Binding of an antibody Fv to the phosphocarrier protein HPr

HPr is a small bacterial protein that relays a phosphoryl group during sugar uptake.

Target sequence: MKEFKYVVTDNEGIHARPAGELVKLVKGFESTISIEKEGKKVDCRKLLALMGLGVKKGHEVTFTIEGADEEAAYEAVSKFMQENL

Starting Fv sequences: VH: QVQLVQSGAEVKKPGASVKVSCKASGYTSTSYIAHWVRQAPGQGLEWMGYILPELGNTKYNEKFKGKATMTSDTSASTAYMELSSLRSDDTAVYYCARLFSYEDSSRFYWGQGTTVTVSS VL: DIVMTQSPSTLSASVGDRVTITCKASQSVDDDLAWYQQKPGKAPKLLISDATTLQSGVPSRFSGSGSGTEFTLTISSLQPDDFATYFCQQDFDEYLTFGQGTKLEIK

Predicted structure:
Amino acid sequence: MKEFKYVVTDNEGIHARPAGELVKLVKGFESTISIEKEGKKVDCRKLLALMGLGVKKGHEVTFTIEGADEEAAYEAVSKFMQENL
Amino acid sequence: QVQLVQSGAEVKKPGASVKVSCKASGYTSTSYIAHWVRQAPGQGLEWMGYILPELGNTKYNEKFKGKATMTSDTSASTAYMELSSLRSDDTAVYYCARLFSYEDSSRFYWGQGTTVTVSS
Amino acid sequence: DIVMTQSPSTLSASVGDRVTITCKASQSVDDDLAWYQQKPGKAPKLLISDATTLQSGVPSRFSGSGSGTEFTLTISSLQPDDFATYFCQQDFDEYLTFGQGTKLEIK
């Protein structure tokens, strides 16, 4: 299991476009990937759940990644967040 | 336990407007996505759009752009949908559906529906 | 736009019958498909999420299968309470689109 925290820096937060891109990325991995904000945990494969989390600039989110390809998923998701959010 | 309560039935004349409300009860955060869905008499369900109040986003089905306006009042835990320039073919039941994350799952909760009747 | 097409539009059946309703998507929606039951004057009630996951409180005679573009809802032994209209719904993209519905009638 891999876990990391990230403080969102994008002025629009996790809005529809980057949310859709994150979902596409996550669906390329076998691992279970979850995102949590303020105790609400959702599956990163589910676009509407991710959007409904309402993550804004300055919010801290926690990713939990577990599976056979968790190392590769961890690196890809953390890089995605740093580059796009 | 989340419960969505919508405003009561409305009877309107052509050309009027109507504003339907959808109030959540049972401690919900402002972090939600609220969808509006209509069902004309004898017809299926038709997605109208969503509002995501915390990010300030809306998305409309092209069919309803200019007809529907979705807003929210977070202090009242209420989402609104206003229909303008009503016509007889706007007669339908209008549902709100909100996606909530609860424990390890997310699911849509539905309001009871608001019947809007447009007749002369 | 993702189009959801249900078949049949109307199904007549008797108590005890096994019935199957099919939903086809115009493009892959992975497993992002739900099944709802709706009775006259009532809001849709969620039966199945994520193509196959039975919701709490829904009888085990209901089951869902499929992925990608083709999905089925099966009722293994029809009960009087099951006569209603059934809808599939995708939530793969930010649009919600619904099948046109299947009315399950008593025969």
């Amino acid at each position: 299991m891999k876990e990391f925290k990230y403080v969102v820096t994008d002025n629009e937060g996790i809005h529809a476009r980057p949310a859709g891109e994150l979902v596409k990325l996550v669906k390329g991995f076998e691992s279970t990937i979850s995102i949590e904000k303020e105790g609400k945990k959702v599956d990163c494969r589910k676009l509407l759940a991710l959007m409904g989390l309402g993550v804004k600039k300055g919010h801290e989110v926690t990713f939990t990644i577990e599976g056979a390809d968790e190392e590769a998923a961890y690196e890809a998701v953390s890089k995605f967040m740093q580059e796009n959010l | 336990q989340v419960q969505l309560v919508q405003s009561g039935a409305e009877v309107k004349k052509p050309g009027a407007s109507v504003k339907v409300s959808c109030k959540a009860s049972g401690y919900t955060s402002t972090s939600y996505i609220a969808h509006w869905v209509r069902q004309a008499p004898g017809q299926g369900l038709e997605w109208m759009g969503y509002i995501l109040p915390e990010l300030g986003n809306t998305k409309y089905n092209e069919k309803f752009k200019g007809k529907a306006t979705m807003t929210s009042d977070t202090s009242a835990s209420t989402a609104y949908m206003e229909l303008s320039s009503l016509r007889s073919d706007d007669t339908a039941v209008y549902y709100c559906a909100r996606l909530f994350s609860y424990e390890d799952s997310s699911r849509f909760y539905w309001g009871q529906g608001t019947t809007v009747t447009v007749s002369s | 736009d993702i189009v959801m097409t249900q078949s049949p539009s109307t199904l007549s059946a008797s108590v005890g019958d096994r019935v199957t309703i099919t939903c086809k998507a115009s493009q892959s929606v992975d497993d992002d498909l739900a099944w709802y039951q709706q009775k006259p004057g009532k809001a849709p009630k969620l039966l199945i999420s994520d193509a196959t996951t039975l919701q709490s409180g829904v009888p085990s005679r209901f089951s869902g299968s499929g992925s990608g573009t083709e999905f089925t809802l099966t009722i293994s032994s029809l009960q009087p309470d099951d006569f209603a209209t059934y809808f599939c719904q995708q939530d793969f993209d930010e649009y919600l689109t619904f099948g046109q519905g299947t009315k399950l009638e008593i025969k």

Binder residues carry the prefix H: or L: for the heavy or light chain, and target residues have none. Numbering is sequential along each chain.

The site centers on a nonpolar stretch of helix comprising L47, L48, A49, M51, G52 and L53. Around it lie K27, K37, K40, K41, K46 and K56, with the acidic E38 and D43. In the starting design, the heavy chain covers the helix while light-chain aspartates pair with K27 and K46.

All structures and outcomes here are computed, and none has been checked by experiment. Each variant is made from, and compared with, the best design so far, called the template.

1. Consider H:L99K with H:F108L, both in CDR-H3. Predicted affinity is greatly lowered. In the template, both side chains rest against L48, and H:L99 also meets A49. The variant cannot be placed reliably, so its contacts are unknown. Burying a lysine is a plausible cost, but the mutations are not separated.

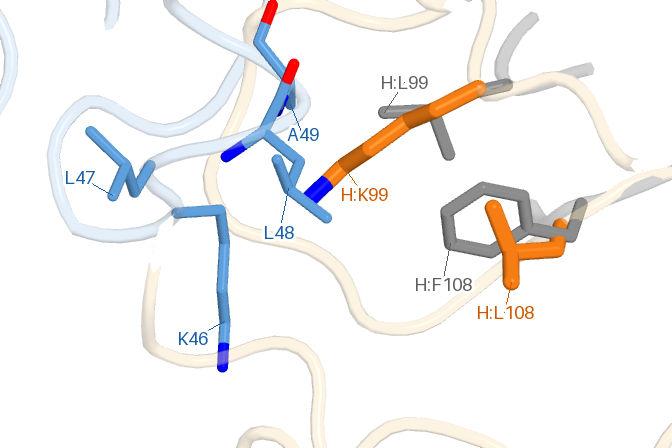
H:L99K and H:F108L overlaid on the template's pose near K46, L47, L48 and A49, with old side chains gray, new ones orange and target residues blue. These views use one predicted model apiece and draw its polar contacts as dashes; the text counts only contacts that most of the models share.

2. Together, H:Y32D in CDR-H1 and L:D93T in CDR-L3 greatly strengthen the predicted association. Where H:Y32 only grazes G52, H:D32 forms a hydrogen bond with it, backbone to backbone. H:S31 gains a bond to the A49 backbone and packing on G52, and H:I33 meets L48, although H:E54 leaves K56. L:T93, like the aspartate before it, only brushes L47 and L48. Closer seating of CDR-H1 may explain the gain, though either mutation could contribute. This variant becomes the template.

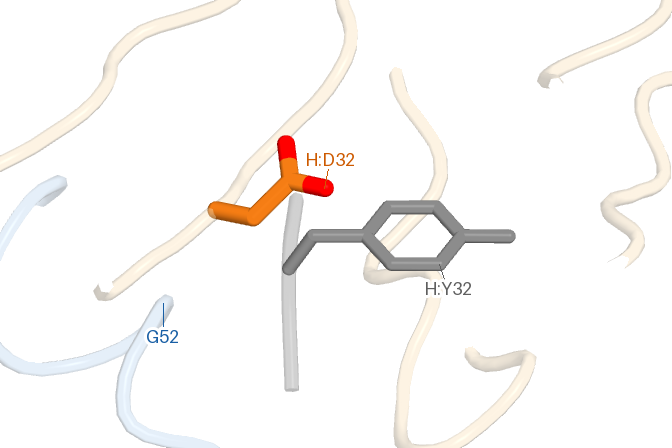
H:Y32D beside target G52.

3. For the H:L52V variant, the modelled strength of binding grows. In CDR-H2, leucine presses against M51, whereas valine lightly touches M51 and G52. The contacts do not explain the gain, though a smaller side chain may fit more easily beside the helix. The mutation is carried forward.

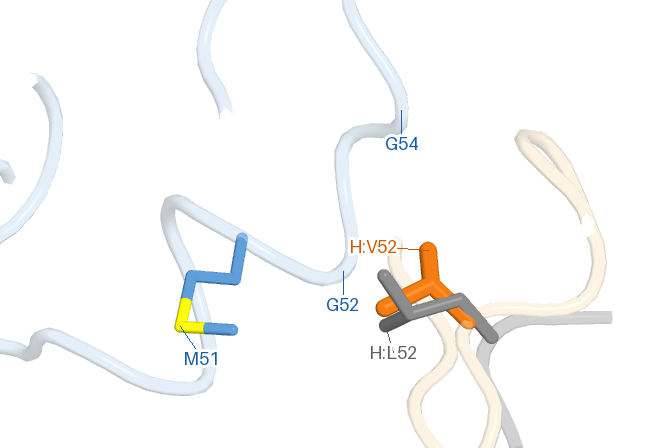
H:L52V near target M51, G52 and G54.

4. The sequence containing H:L99F and L:D31Q is predicted to bind about as tightly as the template. Phenylalanine keeps the packing on L48 and A49 and extends to K46. Glutamine gives up a CDR-L1 salt bridge to K46, while L:D91 gains one, so the changes may offset each other. Neither is kept.

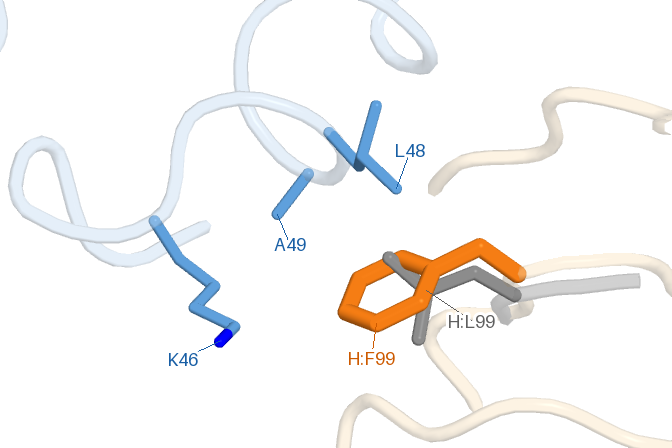
H:L99F near target K46, L48 and A49.

5. Applied to the template, H:T30E strongly disfavors predicted binding. This CDR-H1 threonine skims K40, but glutamate lies close to the like-charged E38. The pose shifts, breaking the H:E54 salt bridge to K37 and the H:S31 bond to the G52 backbone. Repulsion is the likely cause, despite the nearby lysines.

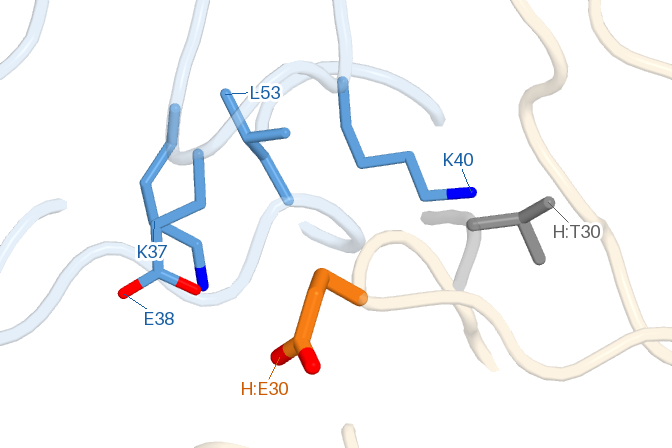
H:T30E near target K37, E38, K40 and L53, with the template overlaid on the variant's pose.

6. Consider H:S29Q in CDR-H1 with H:V52F. Computed affinity falls sharply. H:S29 lightly touches E38 and K40, and glutamine stays peripheral, near K40. Phenylalanine lies against M51 and G52, and L:D91 pairs with K46, but H:S31 loses its bonds to the G52 and L53 backbones and its packing on L53. The ring may wedge CDR-H1 away from the helix, though its effect is not isolated.

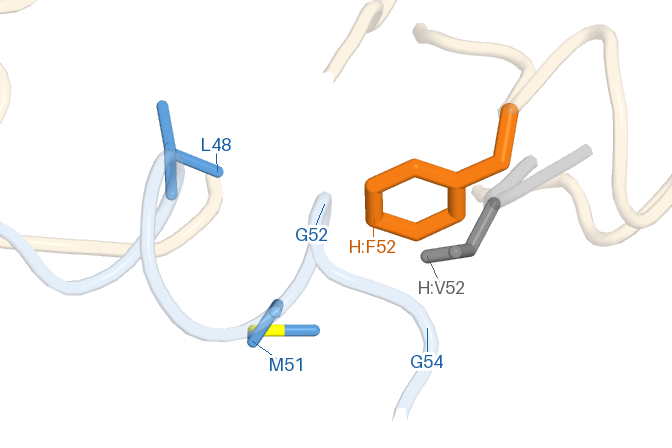
H:V52F near target L48, M51, G52 and G54.

7. Relative to the template, L:F92I does not appreciably alter the predicted association. Both side chains, in CDR-L3, make only glancing contact with K27 and L47, while H:V52 settles against G52 in the variant. An aromatic ring seems unnecessary here. The template stands.

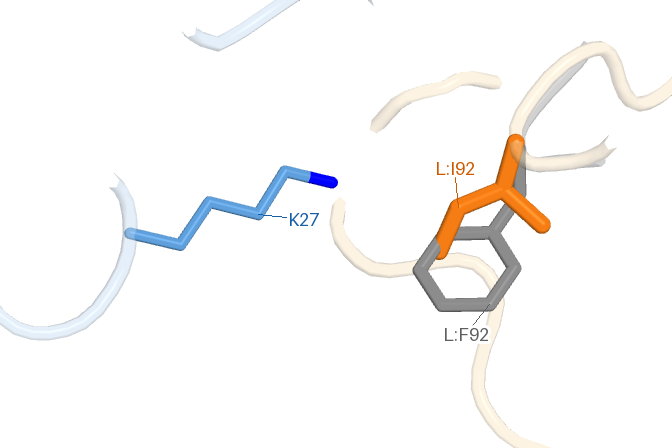
L:F92I beside target K27.

8. For the H:F108I variant, the expected strength of binding shrinks. Phenylalanine reaches L48, whereas isoleucine finds no lasting contact. New contacts from H:E103 to K41 and D43, and from H:V52 to G52, do not compensate. The ring's reach probably helps bury L48.

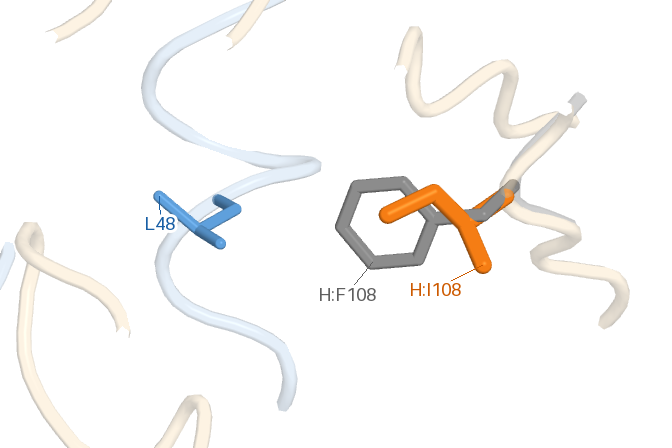
H:F108I beside target L48.

9. The sequence containing H:L99G and L:D91E is predicted to bind far more loosely. Glycine removes the packing on L48 and A49, while either acid in CDR-L3 merely brushes L48. A cavity over the helix, perhaps with a more flexible loop, is the likelier cause, but L:D91E cannot be excluded.

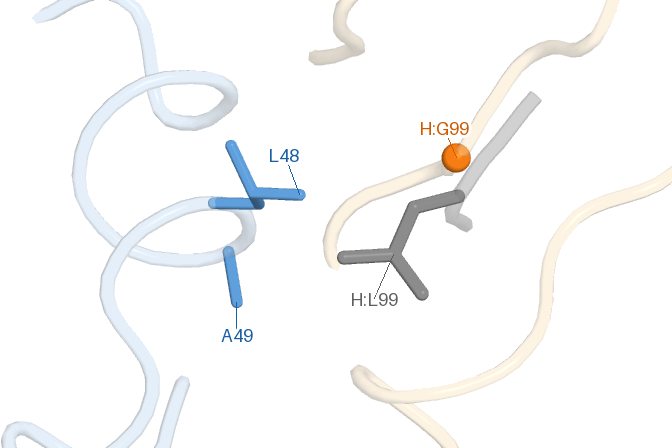
H:L99G near target L48 and A49.

10. Applied to the template, H:S101V in CDR-H3 is essentially neutral for modelled binding. Serine contacts A49. Valine adds K40, G52 and L53, along with a backbone hydrogen bond to K40. However, H:S31 loses its bonds to the A49 and G52 backbones, and H:I33 moves from L48 to G52. One loop apparently gains at another's expense, and the mutation is not kept.

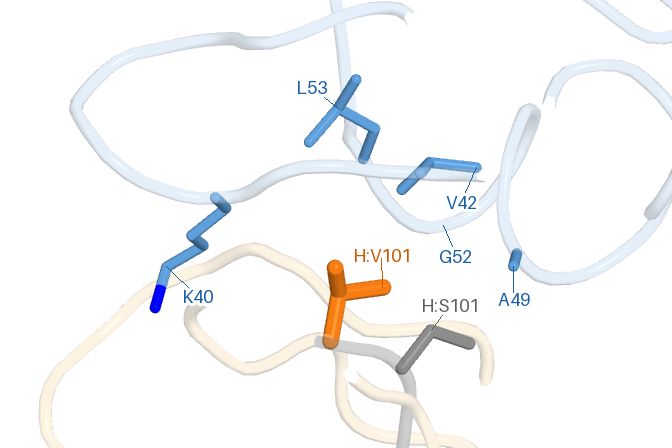
H:S101V near target K40, V42, A49, G52 and L53.

11. Consider H:T30A. Predicted affinity is neither clearly raised nor lowered. Alanine grazes K40 just as threonine does. The hydroxyl thus seems dispensable, which suggests that H:T30E suffers from what glutamate adds. The template is unchanged.

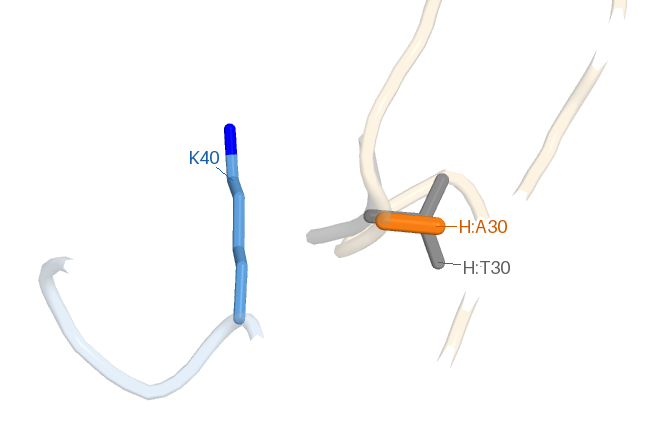
H:T30A beside target K40.

12. Relative to the template, L:F92D greatly weakens the computed association. Faint contact with K27 and L47 gives way to faint contact with K46, and the pose shifts. H:S31 loses its bonds to A49 and G52, and H:E54 its salt bridge to K37. Since isoleucine is tolerated, this position may need a nonpolar residue, or may not accept another charge among the light chain's acids.

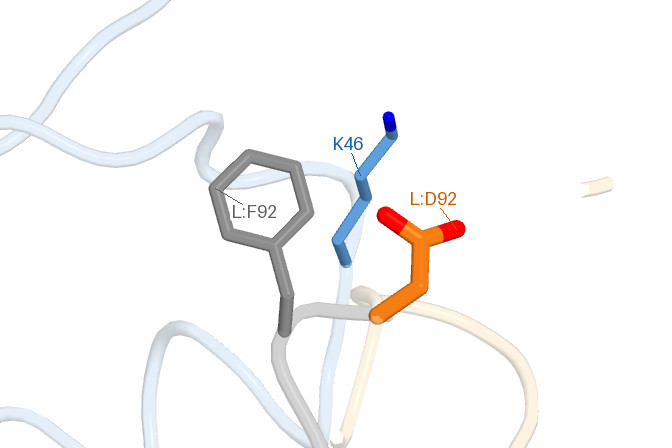
L:F92D near target K46, with the template overlaid on the variant's pose.

13. For the variant with H:S101V and L:D31E, the predicted strength of binding persists. Valine again spreads over K40, A49, G52 and L53, with the same losses at H:S31 and H:I33. Glutamate keeps the charge of L:D31 but not its salt bridge to K46, while H:E54 gains one to K56. Gains and losses appear to balance, and neither mutation is kept.

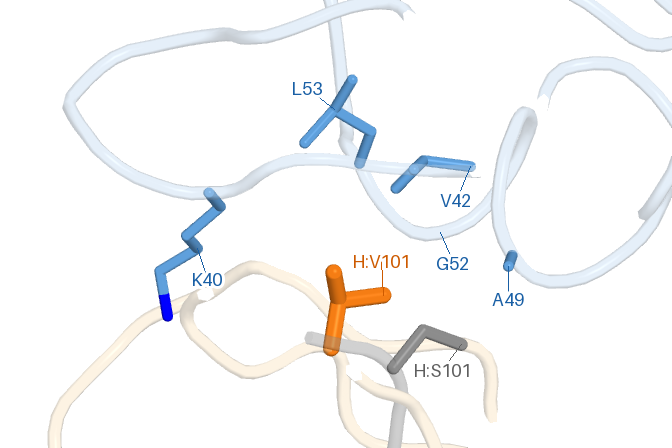
H:S101V in the double variant, near target K40, V42, A49, G52 and L53.

14. The sequence containing L:D32P and L:L96H is expected to bind much more loosely. In the template, L:D32 in CDR-L1 bridges K27 and K46, and L:L96 in CDR-L3 sits at the edge of L48. No dependable model of the variant's complex emerges. Proline removes the charge and constrains the backbone, and histidine brings polarity near L48, so either could be responsible.

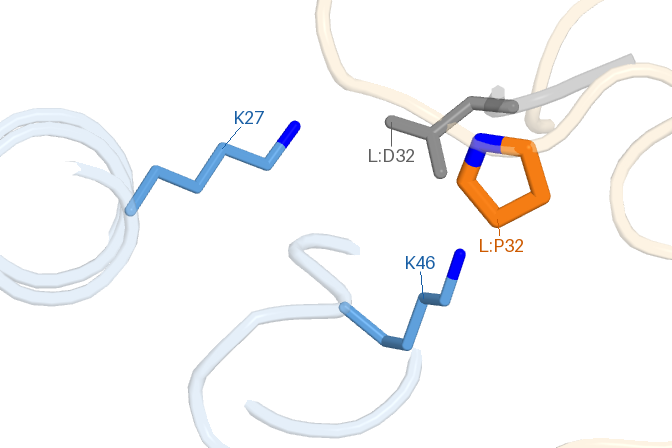
L:D32P overlaid on the template's pose near target K27 and K46.

15. Applied together, H:L55T in CDR-H2 and H:Y102T in CDR-H3 favor predicted binding. H:T55 preserves leucine's packing on G54 and K56. H:T102 exchanges tyrosine's light contact with G39 and K41 for similar contact with K41, V42 and D43. Its neighbor H:E103 gains packing and a salt bridge with K41, and H:V52 closes on G52. These may supply the gain, though neither mutation is tested alone. H:S31 loses its bond to G52, which therefore seems expendable. Both mutations enter the template.

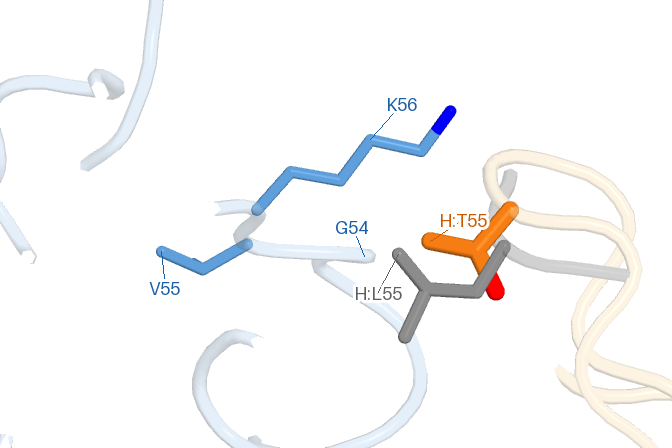
H:L55T near target G54, V55 and K56.

16. Consider H:S31R with H:I33L, both in CDR-H1. Predicted affinity is greatly lowered. Serine bonds to the A49 and L53 backbones and nestles against G52 and L53, whereas arginine only skims G52. Leucine meets M51 instead of L48. H:D32 gains a salt bridge to K40 but loses its backbone bond to G52, and H:E54 lets go of K40. Arginine is probably too large for this close approach, though H:I33L may share the cost. The template stands.

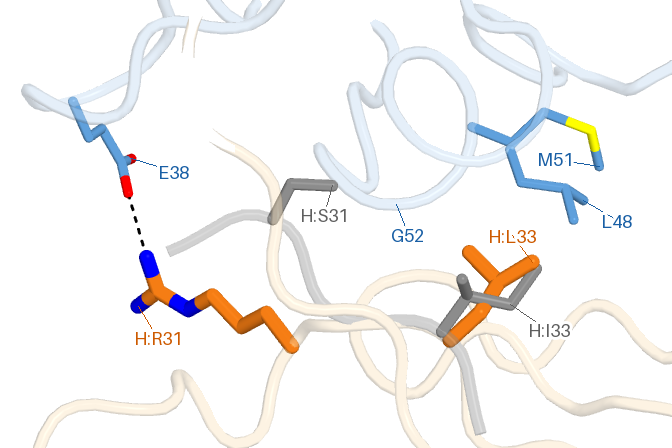
H:S31R and H:I33L near target E38, L48, M51 and G52, with the template overlaid on the variant's pose.

The best design is variant 15, which carries H:Y32D, H:L52V, H:L55T, H:Y102T and L:D93T. Its interface is modelled with confidence, and it is predicted to bind far better than the starting Fv.

Final Fv sequences: VH: QVQLVQSGAEVKKPGASVKVSCKASGYTSTSDIAHWVRQAPGQGLEWMGYIVPETGNTKYNEKFKGKATMTSDTSASTAYMELSSLRSDDTAVYYCARLFSTEDSSRFYWGQGTTVTVSS VL: DIVMTQSPSTLSASVGDRVTITCKASQSVDDDLAWYQQKPGKAPKLLISDATTLQSGVPSRFSGSGSGTEFTLTISSLQPDDFATYFCQQDFTEYLTFGQGTKLEIK

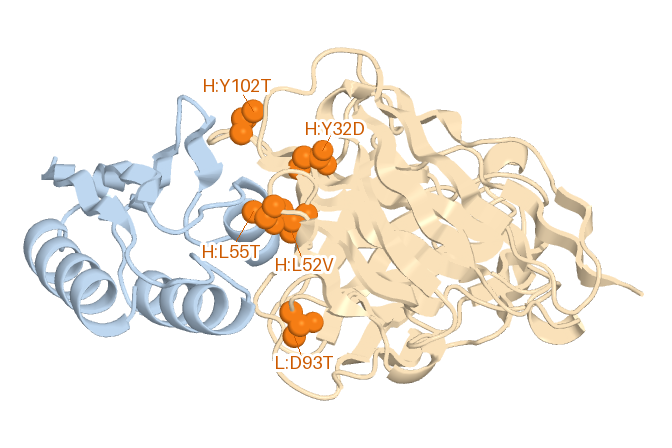
The final complex, with HPr pale blue, the Fv pale orange and side chains that differ from the start as orange spheres.

The predictions favor a binder that covers the HPr helix with nonpolar groups and meets the surrounding lysines with acids. L48 is enclosed by H:I33, H:H35, H:L99 and H:F108, with a sizable hydrophobic residue preferred at H:99 and phenylalanine over isoleucine at H:108, while H:Y50 covers M51. Near G52, where the target's backbone is exposed, the favored designs have compact side chains: H:S31 and H:D32 make hydrogen bonds, and H:V52 packs alongside. At the rim, L:D30, L:D32 and L:D50 engage K27 and K46 between them, H:E54 pairs with K37 and K40, and H:E103 with K41.

The predictions disfavor an acid at H:30, beside E38, or at L:92. On the weaker evidence of paired mutations, they also argue against lysine or glycine at H:99, bulky residues at H:31 or H:52, and proline at L:32. Extra contacts appear to offer little when they displace CDR-H1 from the helix.